# Mutating a nanobody against a DUF190 domain-containing protein

The target is a DUF190 domain-containing protein from Larsenimonas: MNGFEVLFMAPEGRRHQGEQVLEKVISLASELGINSYTRRLDTEAQGQNGRTHSAHFFELADRPEEVMFVLDDHHCNELIKVVTAAELPLFCLKRPIEYWQLGATT

The starting nanobody, numbered sequentially rather than by an antibody scheme: QVQLQESGGGTVQPGGSLKLSCSAAPETFSSFSAVGWFRQAPGQEREFVAGINLSRGTTYYADSVKGRFTISRDNAMNAVYLQMNSVKAEDTAVYYCAAMRIEISGGRVVNIIYWGQGTQVTVSS

This is the structural model for those sequences.
């Protein structure tokens, strides 16, 4: 199948107007009938000039968090449209992909 | 331009208490991921003392201050505090507030640290 990998990124726990940004993305996707996603939390991040600062201070900071979708053209366009309209402070990328299910007999 | 301002420094006797305050302007602390207190004695490198994650409320304390210092935040006052109890001579230093902002720019994580000017704490008999 042809479609898109769509990735939304924000620091963990980032809020916009009282709502967690990535939770809002998941909620908006659910309203479009998109219920499948992958959520990842980075286990390590290094900031600028990390050698001059305590590693414990950097460990206190929010880690980058990602929510990823594999979507056809229609769902990809609709999801980006509604997330854009919500004006959420996050980073988005999309990649054209081919995808299929292996090992299935349905 | 974000500016951090420390206050509450001064002279305190050994075993005494002192409360440091950090404020941010023109932004509030709600735009930051974490706040930390650092200290630097003459001829020493800057040392991380205590910190708080502003989203989760998780705290960290250096072993040298654990059980004696408490970091807290007050959202209504837009301030972060360092309560210093049972102070020792080795606590004498300039104390700095630091605030960290996490940005994602061009798909990269960028940690931006803002520093205050410092406030002197002197523990003397």
């Amino acid at each position: 199948m042809n479609g898109f990998e769509v990735l939304f990124m924000a620091p963990e726990g980032r809020r916009h107007q009282g709502e967690q940004v990535l939770e809002k993305v998941i909620s908006l996707a659910s309203e479009l009938g998109i219920n499948s996603y992958t959520r990842r939390l980075d286990t390590e991040a290094q900031g600028q000039n990390g050698r001059t600062h305590s590693a414990h201070f950097f460990e206190l900071a929010d880690r980058p968090e990602e929510v990823m979708f594999v979507l056809d053209d229609h769902h990809c366009n609709e999801l980006i449209k509604v997330v854009t309209a919500a004006e959420l402070p996050l980073f988005c990328l999309k990649r054209p992909i081919e995808y299929w299910q292996l090992g299935a007999t349905t | 331009q974000v500016q951090l301002q420390e206050s509450g420094g001064g002279t305190v006797q050994p075993g005494g208490s002192l409360k440091l305050s950090c404020s941010a302007a023109p932004e509030t602390f709600s735009s930051f991921s974490a706040v930390g207190w650092f200290r630097q004695a003459p001829g020493q490198e800057r040392e991380f003392v205590a910190g708080i994650n502003l989203s989760r409320g998780t705290t960290y304390y250096a072993d040298s201050v654990k059980g004696r210092f408490t970091i807290s935040r007050d959202n209504a006052m837009n301030a972060v505090y360092l309560q210093m109890n049972s102070v020792k001579a080795e606590d004498t230093a300039v104390y700095y507030c630091a605030a960290m902002r996490i940005e994602i720019s061009g798909g990269r994580v960028v940690n931006i640290i803002y520093w205050g000017q410092g406030t002197q704490v002197t523990v003397s008999s």

All structures and binding changes described here are computational predictions, not experimental observations.

Round 1. The nanobody mutations Gly51→Phe/Glu103→Lys/Asn111→Gly score below the starting design, which remains the baseline. In CDR3, Glu103 forms a salt bridge with target Arg14 and Asn111 rests against target Phe58, while Gly51 in CDR2 only grazes target Leu60. The variant cannot be placed reliably, but charge repulsion, lost packing and added bulk are all plausible costs.

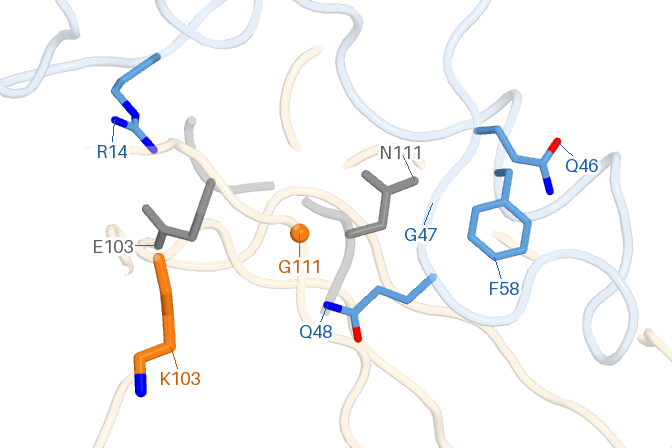
Asn111→Gly/Glu103→Lys near target Arg14 and Phe58, overlaid on the earlier pose, with old side chains gray, new ones orange and target residues blue. Throughout, dashed lines are the polar contacts of just the one model drawn; only those that persist from model to model count as bonds in the text.

Round 2. Ile102→Leu/Asn111→Asp is predicted to be deleterious. In the baseline, Ile102 of CDR3 lies against target Pro11 and Ala61, and its backbone hydrogen-bonds to target Arg14. The variant's position is uncertain, though a charge at 111 may suit the target's Phe58 ring poorly.

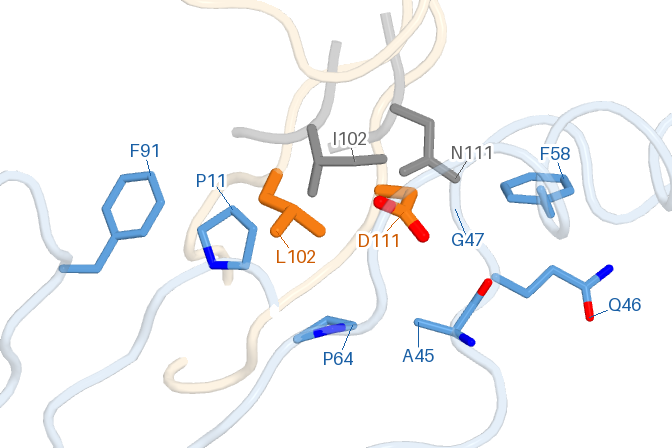
Ile102→Leu/Asn111→Asp with target Pro11, Phe58, Pro64 and Phe91.

Round 3. With Ala34→Met/Tyr60→Phe, predicted binding is reduced. Ala34 in CDR1 and Tyr60 in CDR2 both contact target Leu60, and the tyrosine also meets target His56. No dependable binding mode emerges, so crowding by methionine and loss of the tyrosine hydroxyl cannot be told apart.

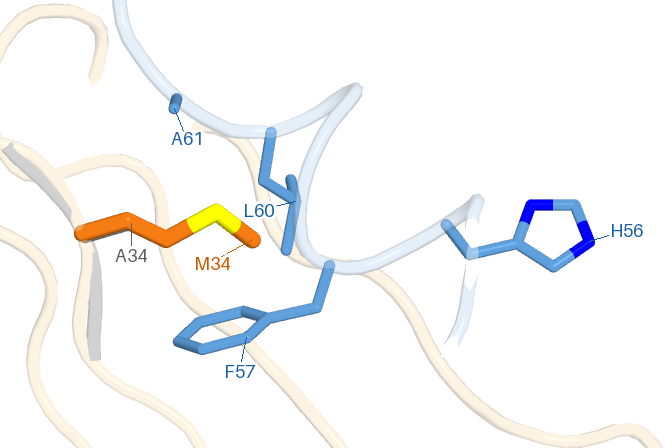
Ala34→Met, overlaid on the earlier pose, with target His56, Phe57, Leu60 and Ala61.

Round 4. The calculation disfavors Ser33→Val/Gly107→Asp. Ser33 in CDR1 hydrogen-bonds to the side chain and backbone of target Asp62, and Gly107 in CDR3 brushes target Phe91. The new contacts are uncertain, but branched valine may fit badly, and aspartate brings a charge near an aromatic ring.

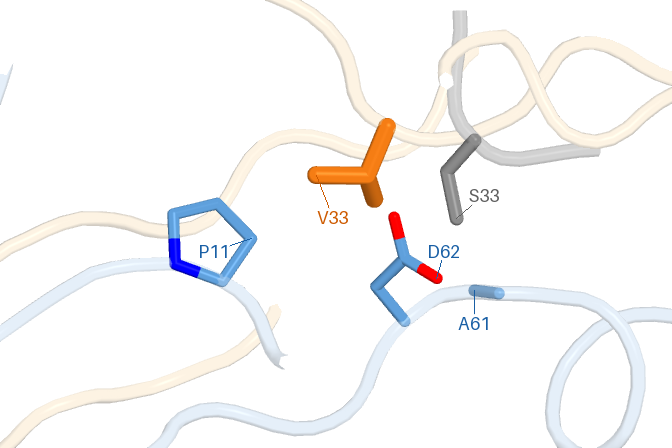
Ser33→Val with target Pro11, Ala61 and Asp62.

Round 5. Ile102→Leu/Asn111→Tyr is expected to enhance affinity and becomes the baseline. Leu102 contacts target Ala10, Pro11, Pro64 and Phe91. Whereas Asn111 met target Phe58, Tyr111 lies along target Ala61, Asp62 and Pro64 and hydrogen-bonds to the Asp62 backbone. Some CDR2 bonds to target Glu12 and Asp62 are lost. Round 2 also contains Leu102, so the comparison isolates a preference for tyrosine over aspartate at 111, probably because it offers both a broad ring and a hydrogen-bond donor.

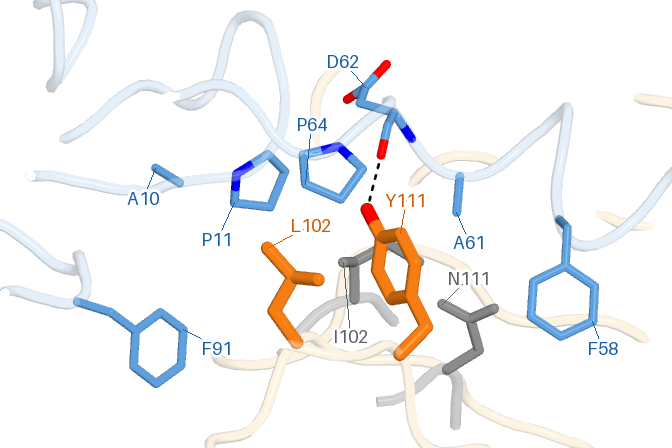
Asn111→Tyr/Ile102→Leu with target Pro11, Phe58, Asp62, Pro64 and Phe91.

Round 6. Ser33→Gly/Asn53→Ser/Gly106→Trp scores above the baseline and is carried forward. The nanobody shifts on the target. Ser53 in CDR2 keeps the asparagine's hydrogen bond to the target Leu60 backbone but not its bond to target Asp62. Nanobody Ser55 now bonds to that aspartate, and nanobody Arg56 trades it for target Glu12 as a salt-bridge partner. Position 33 makes only light contact before and after, and Trp106 in CDR3 just reaches target Phe91. Smaller residues at 33 and 53 may permit the shift, although no mutation can be credited alone.

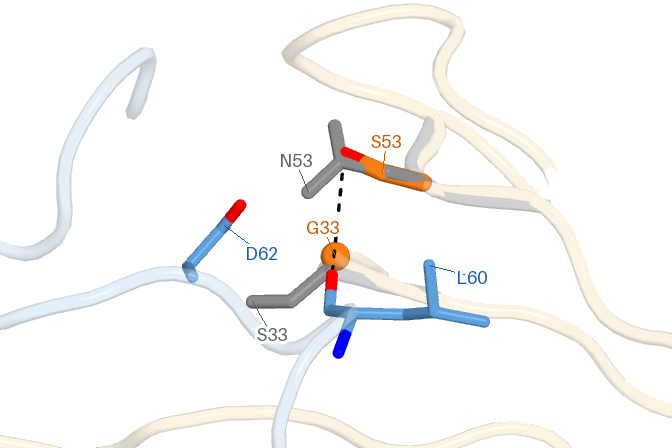
Asn53→Ser/Ser33→Gly near target Leu60 and Asp62, with the old nanobody overlaid on the new pose.

Round 7. Ser53→Asn/Tyr111→Asp is expected to reduce affinity. Asn53 contacts target Leu60 just as serine does. Asp111 still meets target Phe58 and bonds to the target Gly47 backbone, but gives up the tyrosine's contacts with target Ala45, Ala61 and Asp62. Nanobody Arg56 also loses backbone partners on the target. As in round 2, aspartate seems a poor match for this site.

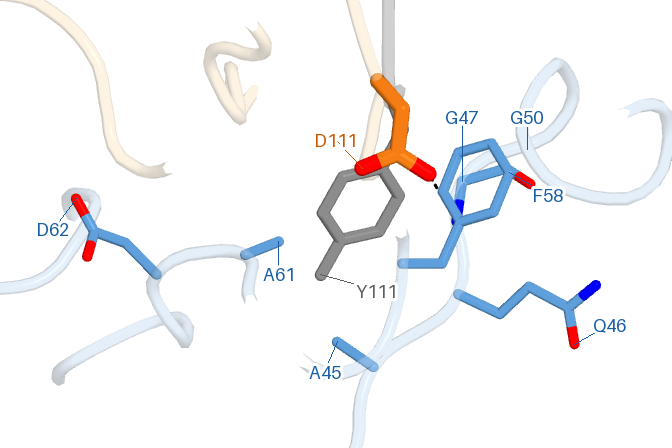
Tyr111→Asp with target Ala45, Gly47, Phe58, Ala61 and Asp62.

Round 8. For Gly33→Ala/Tyr111→Arg, predicted binding is greatly reduced, and the model finds no convincing arrangement. Alanine adds a methyl group near target Leu60 and Asp62, while arginine removes the ring that covers target Ala45, Phe58 and Ala61. Either could be responsible.

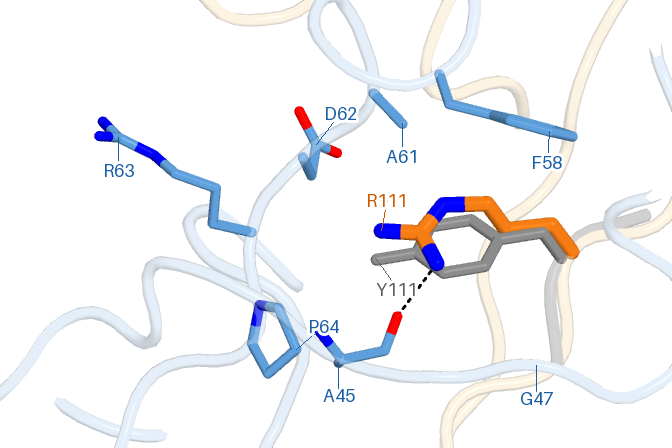
Tyr111→Arg with target Ala45, Phe58, Ala61, Asp62 and Arg63.

Round 9. Ile112→Thr/Ile113→Leu, in CDR3, is predicted to be beneficial and joins the baseline. Ile112 has no stable target contact, so polar threonine, which skims target Asn49, may suit the position better. Leu113 keeps the isoleucine's contact with target Phe57 but not Phe58. The gain may be indirect: nanobody Ala34 now meets target Phe57 and Ala61, and the backbone of nanobody Ser31 bonds to target Arg14.

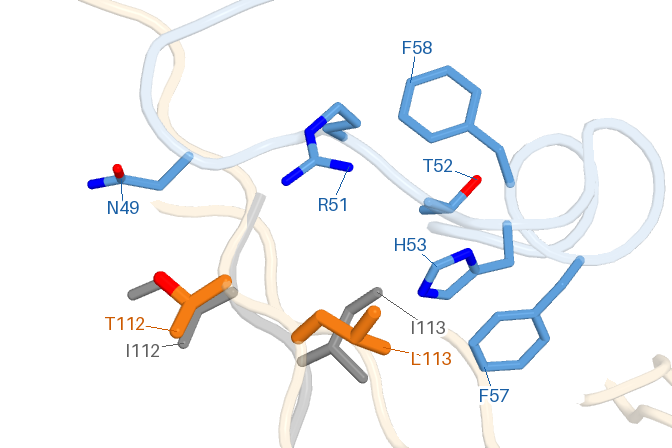
Ile113→Leu/Ile112→Thr with target Asn49, Phe57 and Phe58.

Round 10. Trp106→Leu/Tyr111→Arg scores below the baseline. Leu106, like tryptophan, hardly reaches target Phe91. The clearer change is at 111, where arginine only brushes target Asp62 and Pro64, with no salt bridge to replace the tyrosine's packing and hydrogen bond. Nanobody framework residue Phe48 also loses contact with target Ser54 and His56.

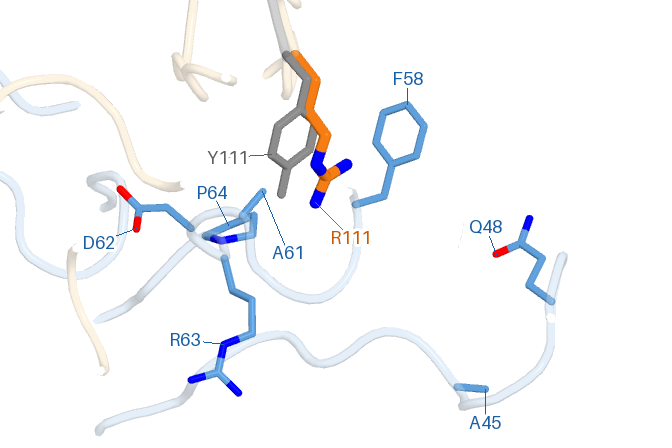
Tyr111→Arg with target Ala45, Phe58, Ala61, Asp62 and Pro64.

Round 11. Gly33→His/Ser55→Tyr/Tyr60→Thr is strongly disfavored by the calculation. The variant has no trustworthy placement. It puts rings at two small positions beside target Asp62, one of which, Ser55, hydrogen-bonds to it. It also removes the tyrosine that lies against and bonds to target His56. Crowding and lost contacts may both contribute.

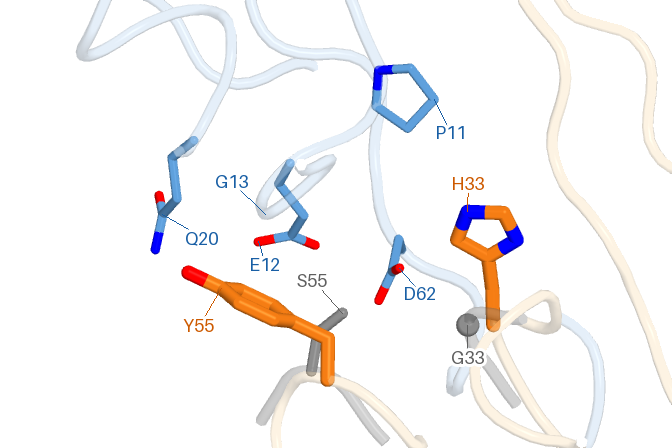
Ser55→Tyr/Gly33→His with target Pro11, Glu12 and Asp62.

Round 12. Ser53→Phe/Arg56→Tyr is expected to reduce affinity sharply. Phe53 contacts target Phe57, Leu60 and Ala61, but the serine's hydrogen bond is gone and the nanobody shifts. Arg56 in the baseline pairs with target Glu12 and bonds to the backbone of target Glu59, Leu60 and Ala61, whereas Tyr56 merely grazes target Gln20. Added hydrophobic contact apparently cannot replace this polar network.

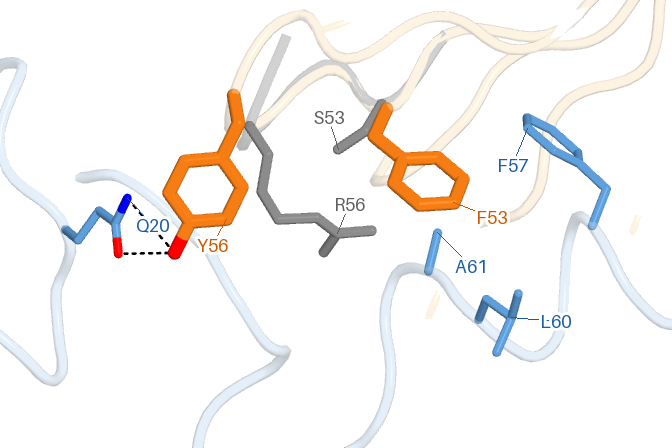
Arg56→Tyr/Ser53→Phe near target Gln20, Phe57, Leu60 and Ala61, with the old nanobody overlaid on the new pose.

Round 13. Predicted binding falls with Ile52→Glu/Leu102→Ile. Ile102 keeps the leucine's contacts with target Pro11, Arg14 and Asp62 through Pro64, and CDR2 position 52 stays marginal to target Leu60. These contacts do not explain the result, although nanobody Ser31 and Phe48 lose interactions elsewhere.

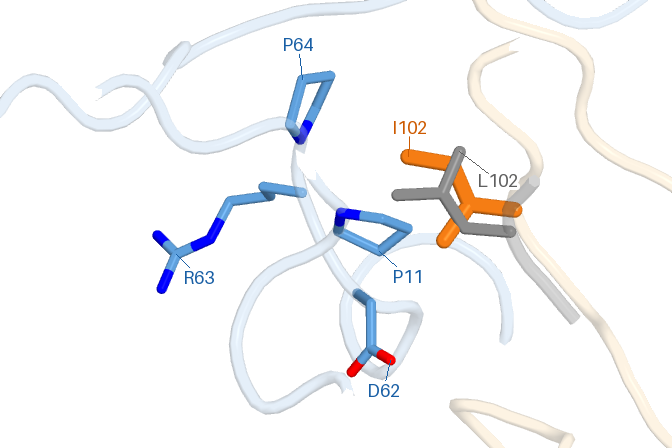
Leu102→Ile with target Pro11, Asp62, Arg63 and Pro64.

Round 14. Phe32→Leu/Val110→Ile is favored by the calculation and is adopted as the baseline. Phe32 in CDR1 and Val110 in CDR3 lightly touch target Asp62 and Gln48, respectively, and neither replacement makes a lasting contact. Nanobody Arg56 gains packing against target Arg63, but the cause of the improvement is unclear.

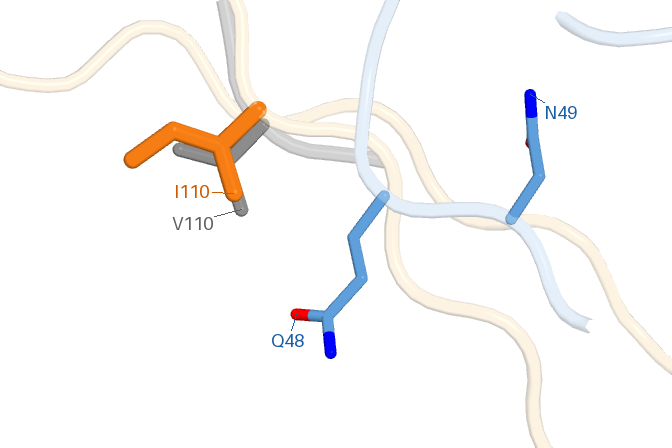
Val110→Ile with target Gln48 and Asn49.

Round 15. Tyr60→Trp/Gly107→Leu scores far below the baseline. Trp60 preserves the tyrosine's packing and hydrogen bond with target His56, and Leu107 loses only a faint contact with target Phe91. Such small changes do not account for the drop. Since round 4 also replaces Gly107 and scores lower, the loop may need glycine's backbone freedom.

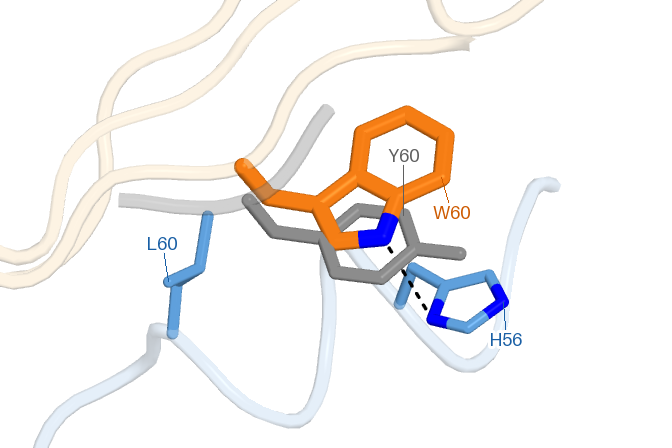
Tyr60→Trp with target His56 and Leu60.

Round 16. Gly33→Ser/Trp106→Gly is predicted to be strongly deleterious. This is despite Ser33 gaining contact with target Ala61 and hydrogen bonds to target Asp62, while position 106 still skims target Phe91. In CDR2, Ser55 loses its bond to the target Glu12 backbone and Arg56 its packing against target Arg63. Serine may disturb these neighbors, or tryptophan may matter in a way its contacts do not show.

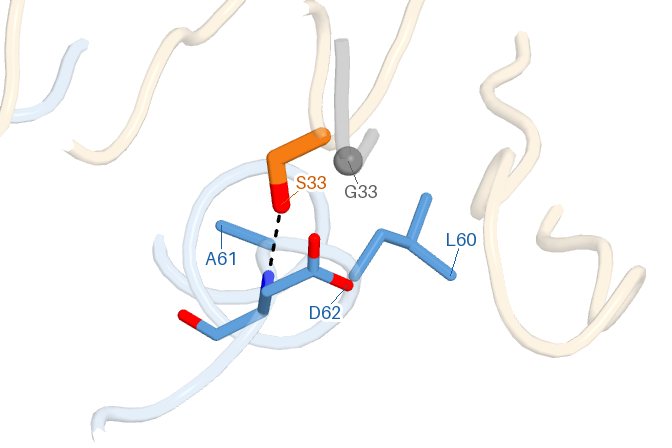
Gly33→Ser with target Leu60, Ala61 and Asp62.

Round 17. With Gly33→Lys/Ile52→Tyr, predicted binding is much reduced. Both original residues sit at the fringe of target Leu60, and the variant cannot be positioned with confidence. Lysine could in principle pair with target Asp62, but the larger side chains may not fit.

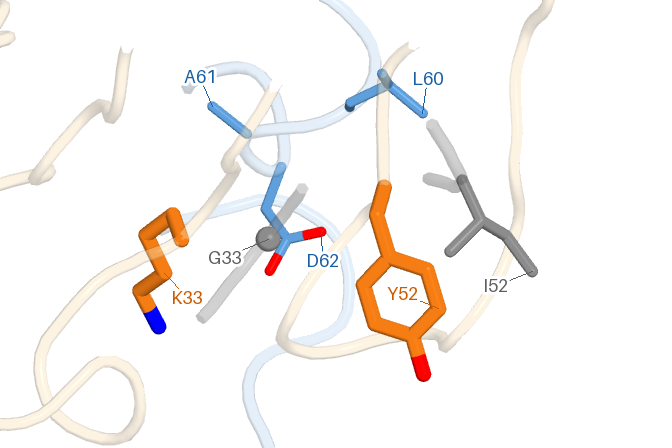
Gly33→Lys/Ile52→Tyr with target Leu60, Ala61 and Asp62.

Round 18. Ser53→Ala/Arg56→Lys is expected to reduce affinity. Ala53 still touches target Leu60 but has no hydroxyl to bond to its backbone. Lys56 loses the arginine's salt bridge to target Glu12 and its backbone hydrogen bonds, yet remains near the like charge of target Arg63. The position seems to need arginine's broad guanidinium group as well as its charge.

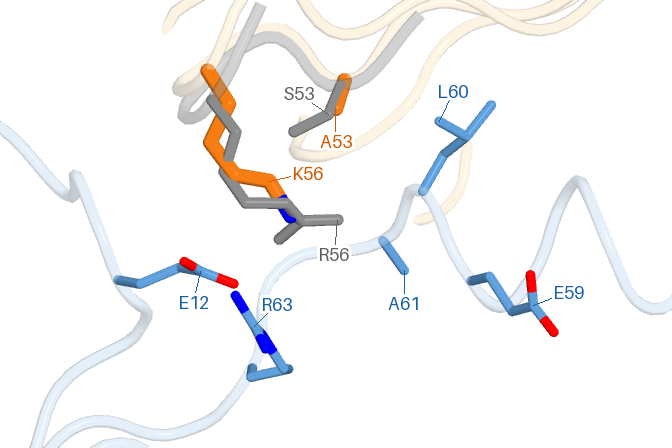
Arg56→Lys/Ser53→Ala with target Glu12, Glu59, Leu60, Ala61 and Arg63.

The best design is the round 14 baseline, which combines the mutations of rounds 5, 6, 9 and 14. It scores far above the starting nanobody, and its interface is predicted with moderate confidence.

Its sequence is: QVQLQESGGGTVQPGGSLKLSCSAAPETFSSLGAVGWFRQAPGQEREFVAGISLSRGTTYYADSVKGRFTISRDNAMNAVYLQMNSVKAEDTAVYYCAAMRLEISWGRVIYTLYWGQGTQVTVSS

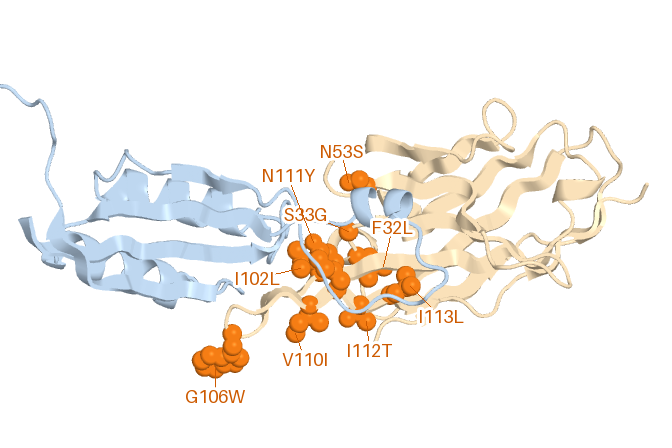
The final complex, with the target pale blue, the nanobody pale orange and side chains that differ from the start as orange spheres.

The predictions favor a binder that covers the target's helical Phe57, Phe58 and Leu60 with nonpolar surface. Nanobody Ala34, Phe38, Phe48, Ala98, Met100 and Leu113 surround target Phe57, while nanobody Leu102, Ile104 and Val109 cover the patch around target Pro11 and Pro64. At nanobody position 111, tyrosine is preferred, spanning target Ala45, Phe58 and Ala61 and bonding to the Asp62 backbone.

The favored polar contacts come largely from nanobody CDR2: small hydroxyl side chains at 53 and 55 for the target's Leu60 backbone and Asp62, arginine at 56 for target Glu12 and the Glu59 to Ala61 backbone, and tyrosine at 60 for target His56. In CDR3, Glu103 complements target Arg14.

Once Gly33 is in place, every variant that replaces it scores far lower, so the predictions favor keeping it, along with Trp106 and Gly107. They also argue against charged residues at nanobody positions 52 and 111, bulky rings at 53 and 55, and replacing Arg56. Because every round changes several residues, these preferences are mostly inferences from combinations.